Engineer: How does an antibody hold a helical surface where nonpolar side chains lie among both acids and bases? That is the problem posed by our target, a bacterial carboxymuconolactone decarboxylase-like domain-containing protein.

Target sequence: MARIPLIEQRNQVEPGGEAAFDLIAESRGKVLGPFAALLHSPELAGRTAHLGAYIRFESGLSGEIRELAILTVARQMDCRYEWAMHVPLARKAGVREEAIIAIRAHRAPAGLTDDEAQIVGYVSQLLASHRVDEETYRALEARLGLRALVELTATAGYYGMIACTLNAFDVMPGPADERLPV

Starting antibody Fv: VH: EVQLVESGGGLVKPGGSLRLSCAASGFLFEYYPFNWVRQAPGKGLEWVSSIRVFSGSSYYPDSLKGRFTISRDSAKNSLYLQMNSLRADDTAVYYCARIRRVETPGLILAPKYWGQGTLVTVSS VL: QPVLTQPPSVSGAPGQRITISCTGSSSILGAGNFVHWYQQLPGTAPKLLIYGNDERPSGVPDRFSGSKSGTSASLAITGLQAEDEADYYCQSAHGKGGLIFTFGTGTKVTVL

Here is the predicted structure of the unmutated complex.
Amino acid sequence: MARIPLIEQRNQVEPGGEAAFDLIAESRGKVLGPFAALLHSPELAGRTAHLGAYIRFESGLSGEIRELAILTVARQMDCRYEWAMHVPLARKAGVREEAIIAIRAHRAPAGLTDDEAQIVGYVSQLLASHRVDEETYRALEARLGLRALVELTATAGYYGMIACTLNAFDVMPGPADERLPV
Amino acid sequence: EVQLVESGGGLVKPGGSLRLSCAASGFLFEYYPFNWVRQAPGKGLEWVSSIRVFSGSSYYPDSLKGRFTISRDSAKNSLYLQMNSLRADDTAVYYCARIRRVETPGLILAPKYWGQGTLVTVSS
Amino acid sequence: QPVLTQPPSVSGAPGQRITISCTGSSSILGAGNFVHWYQQLPGTAPKLLIYGNDERPSGVPDRFSGSKSGTSASLAITGLQAEDEADYYCQSAHGKGGLIFTFGTGTKVTVL
């Protein structure tokens, strides 16, 4: 049970927030998860959805790299909802099952290819120690270029904010969803 | 309620210019892509122009490129179509439309909300 | 100029099923491109009936359905009613980011 009421219907949003609700509902079909919580602040919710749309659809990152980053954030933040929603998306984007298992079990870099370990290591270092070592930084800048590295960094931060929202308000996945042991 | 109201239509001579406006209300203007679509009397719908959300990039059919320019002003919640070097075959009702953005199972972009149109007549 | 071809007219009696075809080149109707359908009543702006090949917006009756296969798309109307008499357009969303559009030639539906 979430700590706050989840705004999933138009009549639940504060007066004047209907346009933000409509933006999110129209693009996603339903208002669920982090946006059901964020819509207690409708302008924030709308701006968050807009940034998320850039990250998901306008960024130069491959789907595989994006989903590896997101799963790493979910693991590092112990965010059950984010993990559950993104495991199926990671599979669809071509993330290897062995990588998903390794991230889930905190075994990275064990079980990862070198390319996967660069992404997971970058995001893990950033979130856990708040700095990225020289070797990891250089390798990813050379591989991705500066624009994509900035977008990878922003993706980690964005999903970190989403994880904070989900965790702070106890927004939980369904009983049939992918599990994250915490 | 989503509302789109076109204006600026009228009679103009061939070779002339006209600027159409589309006043928007009832939604967060800056977060949506838009397009212009025209319909000559007794004819079908014809795409005129689209404008993206993020980069502001605009798209046109080859036949209109260079003569028509779509733009937006988020401070005024308004979309514009600048039309230059007008010809008789540009005579039409011009509609603005807000494009619905559906993010699953991929990005689907569909003109959903339409204004009532403004008539442009290009005649000597 | 890209073209999406529709029959000029289709007619049916009340209660019947009709279909409207929409065909074009692979660059317009190929894999990865979406087809939308619009109804236009006389003297009014078009109304979105079907988006993303086969999805109905809220408020559109389930007697309207869409499909797409290869370089062909189809709108079906079952249980044809007098108020369905209108012009119908298919529209492809294609090209850069799905923001290049092509409208079909249009079909007048007559209810007998």
């Amino acid at each position: 049970m979430a700590r706050i009421p989840l705004i999933e219907q138009r009549n639940q949003v504060e007066p004047g927030g209907e346009a933000a609700f409509d933006l999110i509902a129209e693009s996603r079909g339903k208002v669920l998860g982090p946006f059901a919580a964020l819509l207690h602040s409708p302008e924030l919710a709308g701006r968050t959805a807009h940034l998320g749309a850039y990250i998901r659809f306008e960024s130069g990152l491959s789907g595989e790299i994006r989903e590896l980053a997101i799963l790493t954030v979910a693991r590092q933040m112990d965010c059950r909802y984010e993990w559950a929603m993104h495991v199926p998306l990671a599979r669809k984007a071509g993330v290897r099952e062995e990588a998903i298992i390794a991230i889930r079990a905190h075994r990275a870099p064990a079980g990862l290819t070198d390319d996967e370990a660069q992404i997971v290591g970058y995001v893990s270092q950033l979130l856990a120690s708040h700095r990225v070592d020289e070797e990891t930084y250089r390798a990813l800048e050379a591989r991705l270029g500066l624009r994509a590295l900035v977008e990878l960094t922003a993706t980690a931060g964005y999903y970190g904010m989403i994880a904070c929202t989900l965790n702070a308000f106890d927004v939980m996945p369904g009983p049939a969803d992918e599990r994250l042991p915490v | 309620e989503v509302q789109l109201v076109e204006s600026g239509g009228g009679l103009v001579k061939p070779g002339g210019s006209l600027r159409l406006s589309c006043a928007a209300s009832g939604f967060l203007f800056e977060y949506y892509p838009f397009n212009w679509v025209r319909q000559a009397p007794g004819k079908g719908l014809e795409w005129v122009s689209s404008i993206r959300v993020f980069s502001g990039s605009s798209y046109y059919p080859d036949s209109l490129k260079g003569r028509f320019t779509i733009s937006r002003d988020s401070a005024k919640n308004s979309l514009y179509l600048q039309m230059n070097s007008l010809r008789a075959d540009d005579t039409a009702v011009y509609y603005c439309a807000r494009i619905r953005r559906v993010e699953t199972p991929g990005l689907i972009l569909a003109p959903k909300y339409w204004g009532q149109g403004t008539l442009v007549t290009v005649s000597s | 100029q890209p073209v999406l071809t529709q029959p000029p007219s289709v007619s049916g009696a009340p209660g019947q099923r009709i279909t409207i075809s929409c065909t074009g080149s692979s660059s317009i109707l190929g894999a990865g491109n979406f087809v939308h359908w619009y109804q236009q009543l006389p003297g009014t702006a078009p109304k979105l009936l079907i988006y993303g090949n086969d999805e109905r917006p809220s408020g559109v009756p389930d007697r309207f359905s869409g499909s797409k296969s290869g370089t062909s798309a189809s709108l079906a109307i079952t249980g044809l009613q007098a108020e369905d008499e209108a012009d119908y357009y298919c529209q492809s969303a294609h090209g850069k980011g799905g923001l290049i559009f092509t409208f079909g030639t249009g079909t007048k539906v007559t209810v007998l």

Analyst: Every structure and outcome here comes from computation, and none is confirmed by experiment. HC and LC denote the binder's heavy and light chains, each numbered sequentially. The starting model meets the target through all three HC CDR loops.

Engineer: If the starting design acquires Y to S at HC position 31, which way does binding move?

Analyst: Sharply downward, by prediction. In CDR-H1, HC Y31 rests against target L23 and H50. With serine, no reliable bound arrangement emerges, plausibly because so small a side chain cannot replace the ring's surface.

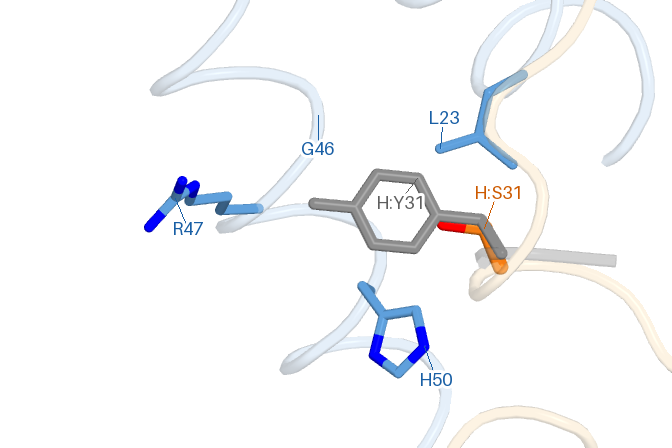
Y to S at HC position 31 near target L23 and H50, with the old side chain gray, the new one orange and target residues blue. Only one of the repeated predictions is pictured each time, with dashes for its possible hydrogen bonds; only those that persist from model to model count as bonds in the text.

Engineer: Does T to Y at HC position 104 make the association less stable?

Analyst: Yes, far less stable in the model. HC T104, in CDR-H3, only grazes target S27, and the tyrosine candidate's placement is uncertain. A bulky ring may crowd or reshape the loop.

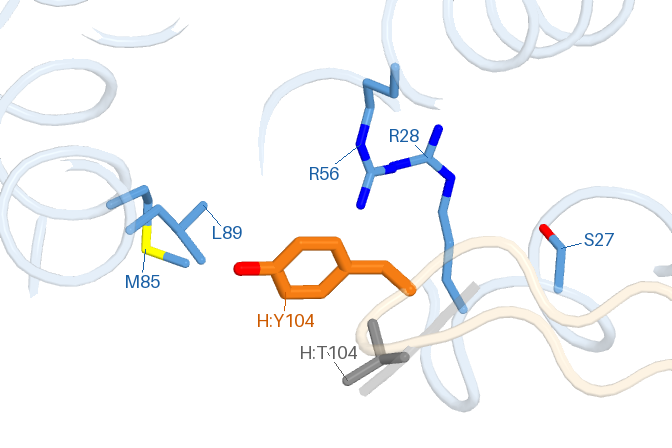
T to Y at HC position 104, overlaid on the earlier pose, near target S27, R28 and R56.

Engineer: After L to F at HC position 28, does the binder attach better?

Analyst: No, it is predicted to attach much less well. HC L28 in CDR-H1 lies against target A19 and A20, whereas phenylalanine leaves the docking unresolved. A rigid ring may fit these small alanines poorly.

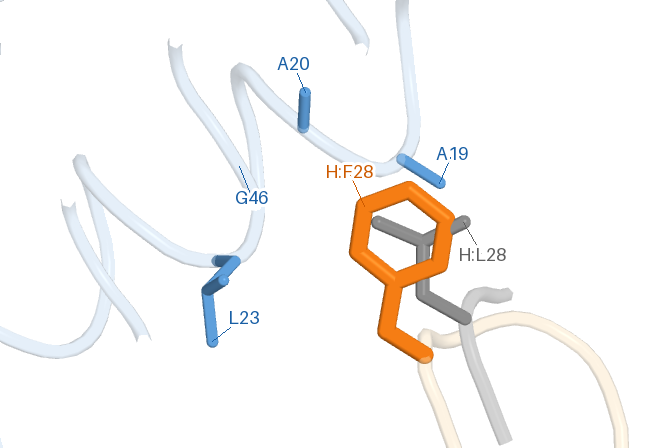
L to F at HC position 28, near target A19, A20 and L23.

Engineer: With R to F at HC position 98 as the only difference, does binding stay the same?

Analyst: No, computed binding drops steeply. HC R98 in CDR-H3 forms a salt bridge with target E26. The candidate has no dependable pose, perhaps because phenylalanine cannot partner that acid.

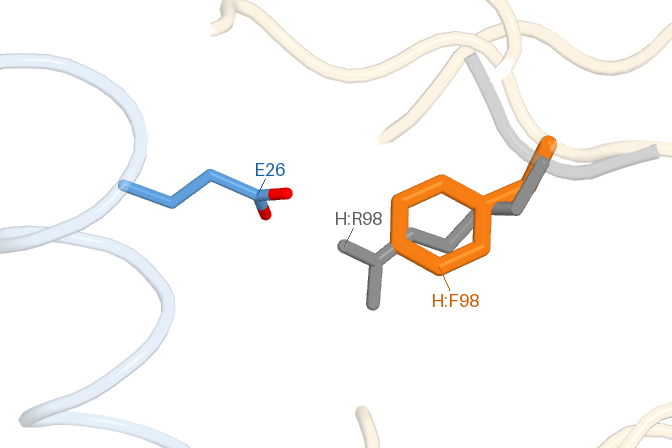
R to F at HC position 98, overlaid on the earlier pose, beside target E26.

Engineer: Where does V to I at HC position 53 take binding?

Analyst: Far downward, the prediction says. HC V53 in CDR-H2 just brushes target H50, and with isoleucine the binder cannot be placed reliably. The contacts do not explain such a cost for one extra carbon.

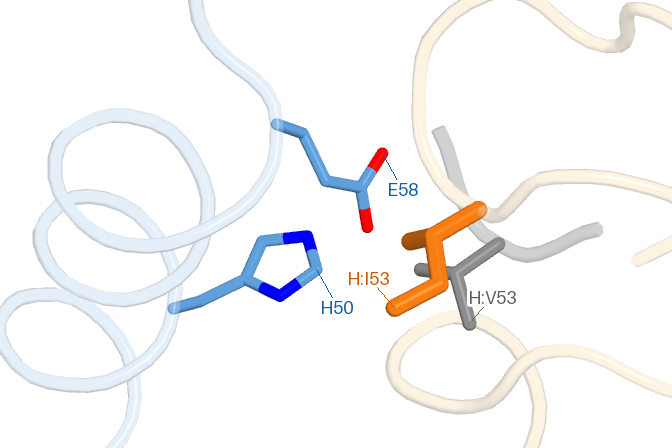
V to I at HC position 53, near target H50 and E58.

Engineer: Does F to G at HC position 27 destabilize the complex?

Analyst: No, predicted stability is about the same. Either residue at this CDR-H1 position hardly meets target A19. Elsewhere, HC L28 gains packing with target L23 and HC R101 a salt bridge with target E58, while HC F54 loses its packing against target A53, Y54 and E58. These shifts may cancel. The starting design remains the incumbent.

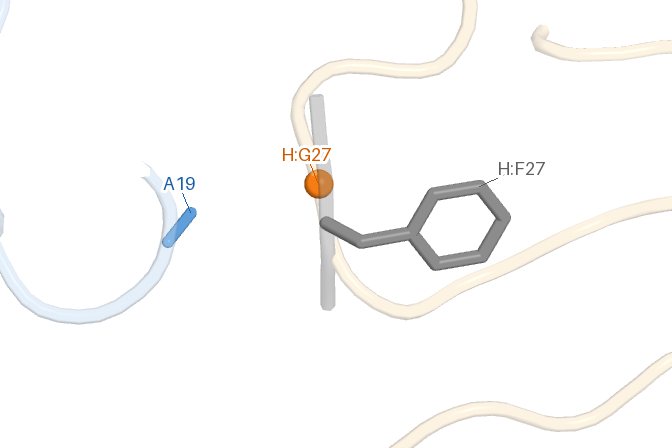
F to G at HC position 27, beside target A19.

Engineer: Does the binder attach better after G to E at HC position 106?

Analyst: Yes, it is expected to. Both residues only skim target F57 from CDR-H3, so the contacts do not explain the gain. Replacing flexible glycine might steady the loop. This candidate becomes the incumbent, carrying HC E106 forward.

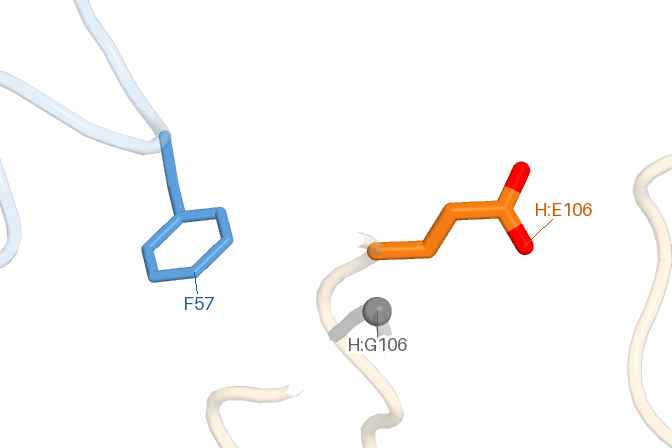
G to E at HC position 106, beside target F57.

Engineer: If R to M at HC position 101 is the only difference from this incumbent, is binding unchanged?

Analyst: No, modelled binding decreases. HC R101 in CDR-H3 lightly contacts target E26, S27, A53, F57 and E58, and methionine keeps only the first two. Losing a positive charge near two acids may be the cost.

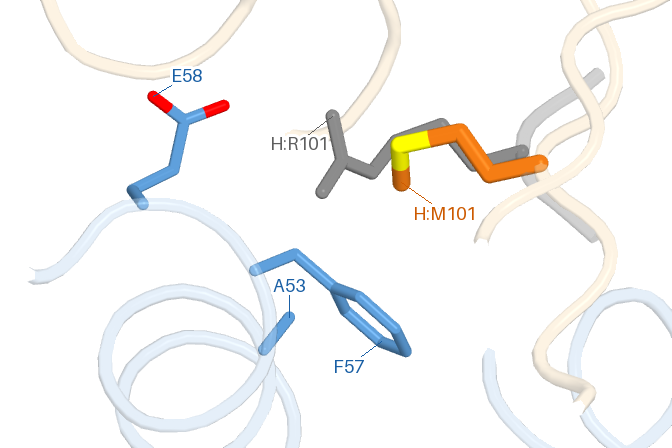
R to M at HC position 101, near target A53, F57 and E58.

Engineer: Suppose the incumbent takes Y to A at HC position 32. Which way does binding go?

Analyst: A long way down, as predicted. HC Y32 in CDR-H1 leans on target L23, while alanine makes no lasting contact. HC Y113 gains packing with target E26, apparently too little to replace the ring.

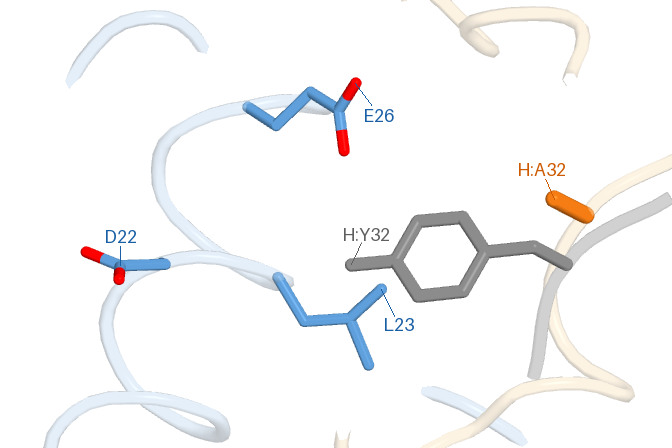
Y to A at HC position 32, near target D22, L23 and E26.

Engineer: Is the association less stable with E to M at HC position 103?

Analyst: Yes, computed stability falls. HC E103 in CDR-H3 forms salt bridges with target R28 and R56. Methionine keeps the backbone hydrogen bond to target S27 and the packing with S27 and F57, and adds packing with target R28, A53 and R56. HC T104 also gains a backbone hydrogen bond to target R56. Both salt bridges vanish, however, which seems to outweigh these additions.

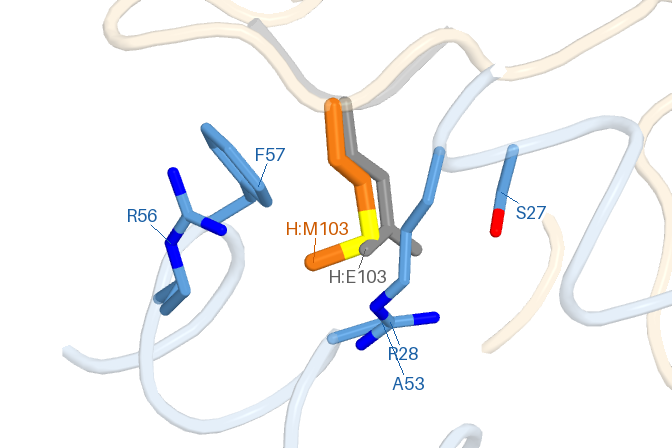
E to M at HC position 103, among target S27, R28, R56 and F57.

Engineer: Does E to Q at HC position 103 improve attachment?

Analyst: No, predicted attachment is weaker than the incumbent's. Glutamine preserves the contacts with target S27 and F57, but a hydrogen bond to target R56 replaces the salt bridges. Its shape is so close to glutamate's that charge is the likely difference.

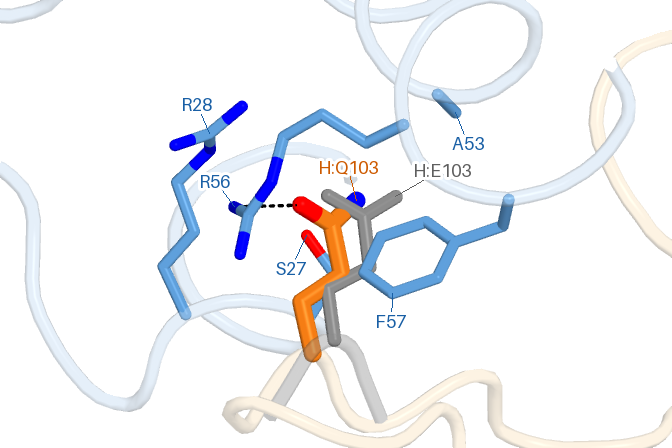
E to Q at HC position 103, among target S27, R28, R56 and F57.

Engineer: Does binding hold level with only R to F at HC position 101?

Analyst: No, it is expected to fall greatly. Arginine's light contacts give way to an uncertain pose. Like methionine, phenylalanine lacks the charge, and its rigid bulk may add a poor fit.

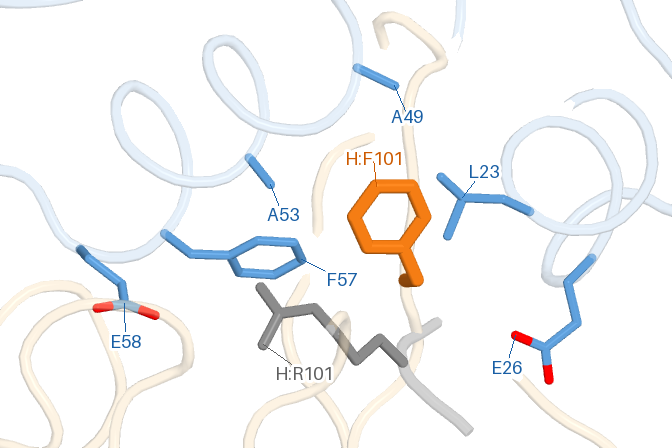
R to F at HC position 101, near target E26, F57 and E58.

Engineer: In which direction does R to T at HC position 101 move binding?

Analyst: Downward in the model. Threonine still brushes target E26 and S27 but no longer reaches target A53, F57 or E58. A short polar group seems no substitute for a long, positive one.

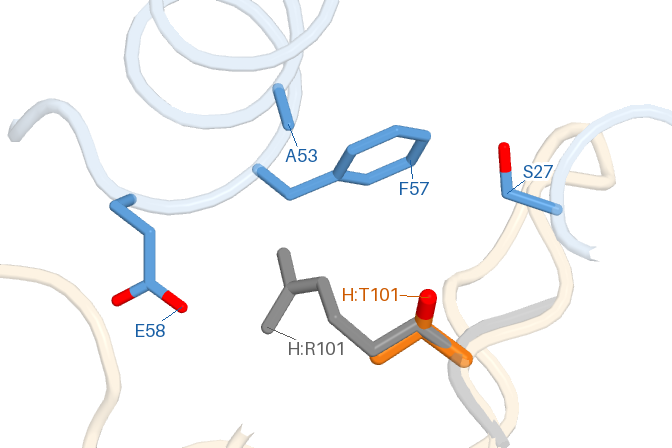
R to T at HC position 101, near target S27, F57 and E58.

Engineer: Does S to T at HC position 55 loosen the association?

Analyst: Yes, greatly, by prediction. Neither residue at this CDR-H2 position contacts the target consistently, but neighboring HC F54 loses its packing with target A53, Y54 and E58. The added methyl may disturb the loop, without the compensating contacts seen with HC G27.

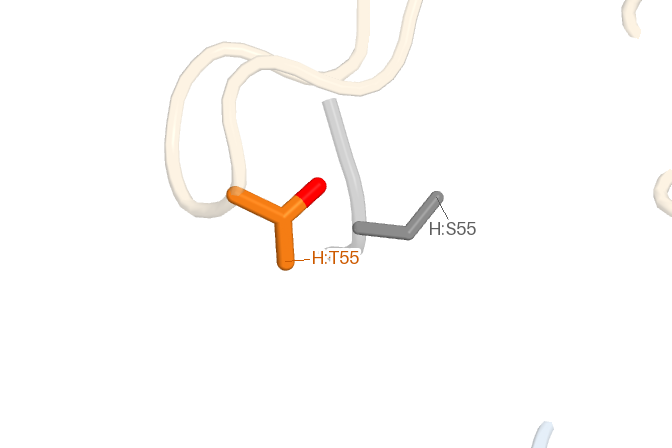
S to T at HC position 55, with no target residue close enough to draw.

Engineer: After Y to P at HC position 31, does the binder hold on better?

Analyst: No, its predicted hold is far weaker. Proline still lies against target L23 and H50, and HC Y32 gains a hydrogen bond to target E26, but HC F54 loses its packing with target A53. Proline may distort the backbone and, like serine, offers no aromatic surface.

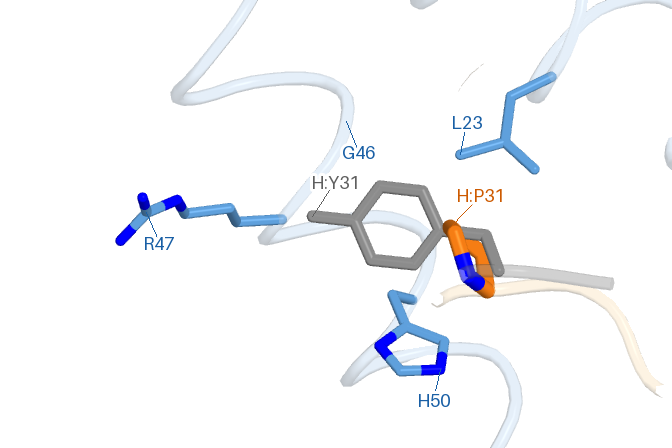
Y to P at HC position 31, near target L23 and H50.

Engineer: If R to I at HC position 100 is the sole difference from the incumbent, does binding remain the same?

Analyst: No, computed binding increases. HC R100 in CDR-H3 lies against target E26 and hydrogen-bonds to its backbone. Isoleucine keeps only the packing, so these contacts alone do not explain the gain. A compact, branched side chain may help organize the loop. This candidate becomes the incumbent.

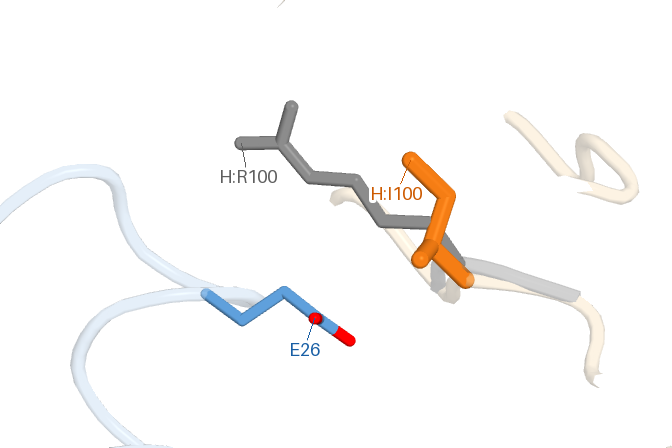
R to I at HC position 100, beside target E26.

Engineer: Which design is best overall?

Analyst: The one combining G to E at HC position 106 with R to I at HC position 100, with the LC unchanged. Its predicted binding is far better than the start's, and its interface is modelled with confidence. It also shows a salt bridge from HC R101 to target E58 and packing of HC P105 against target K92, neither attributable to one change alone.

Final design: VH: EVQLVESGGGLVKPGGSLRLSCAASGFLFEYYPFNWVRQAPGKGLEWVSSIRVFSGSSYYPDSLKGRFTISRDSAKNSLYLQMNSLRADDTAVYYCARIIRVETPELILAPKYWGQGTLVTVSS VL: QPVLTQPPSVSGAPGQRITISCTGSSSILGAGNFVHWYQQLPGTAPKLLIYGNDERPSGVPDRFSGSKSGTSASLAITGLQAEDEADYYCQSAHGKGGLIFTFGTGTKVTVL

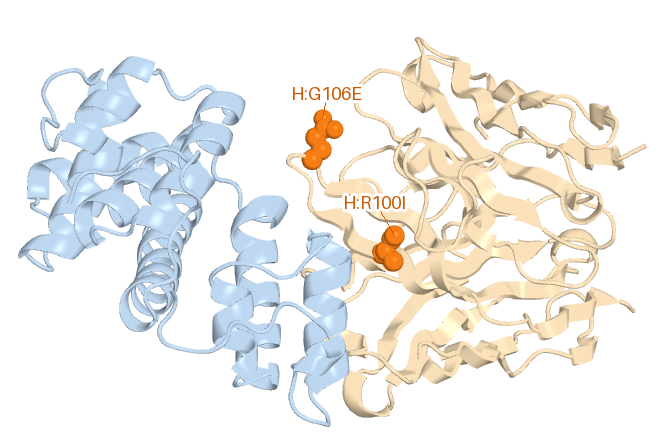
The whole final complex, with the target pale blue, the binder pale orange and the changed side chains, HC I100 and E106, as orange spheres.

Engineer: What does this target want from a binder?

Analyst: The predictions favor closely fitted packing alongside matched charges. For packing, that means leucine at HC 28 against target A19 and A20, and tyrosines at HC 31 and 32 around target L23. For charge, it means arginines at HC 98 and 101 toward target E26 and E58, and glutamate at HC 103 toward target R28 and R56. HC R52 pairs with target E58, HC F54 covers target H50, A53, Y54 and E58, and HC L107 meets target F57, though no candidate varies those three.

The predictions also favor isoleucine at HC 100 and glutamate at HC 106, and tolerate glycine at HC 27. They argue against neutralizing the charges at HC 98, 101 or 103, removing the rings at HC 31 or 32, and adding rings at HC 28 or 104. Even one extra carbon at HC 53 or 55, on either side of HC F54, is predicted to be costly.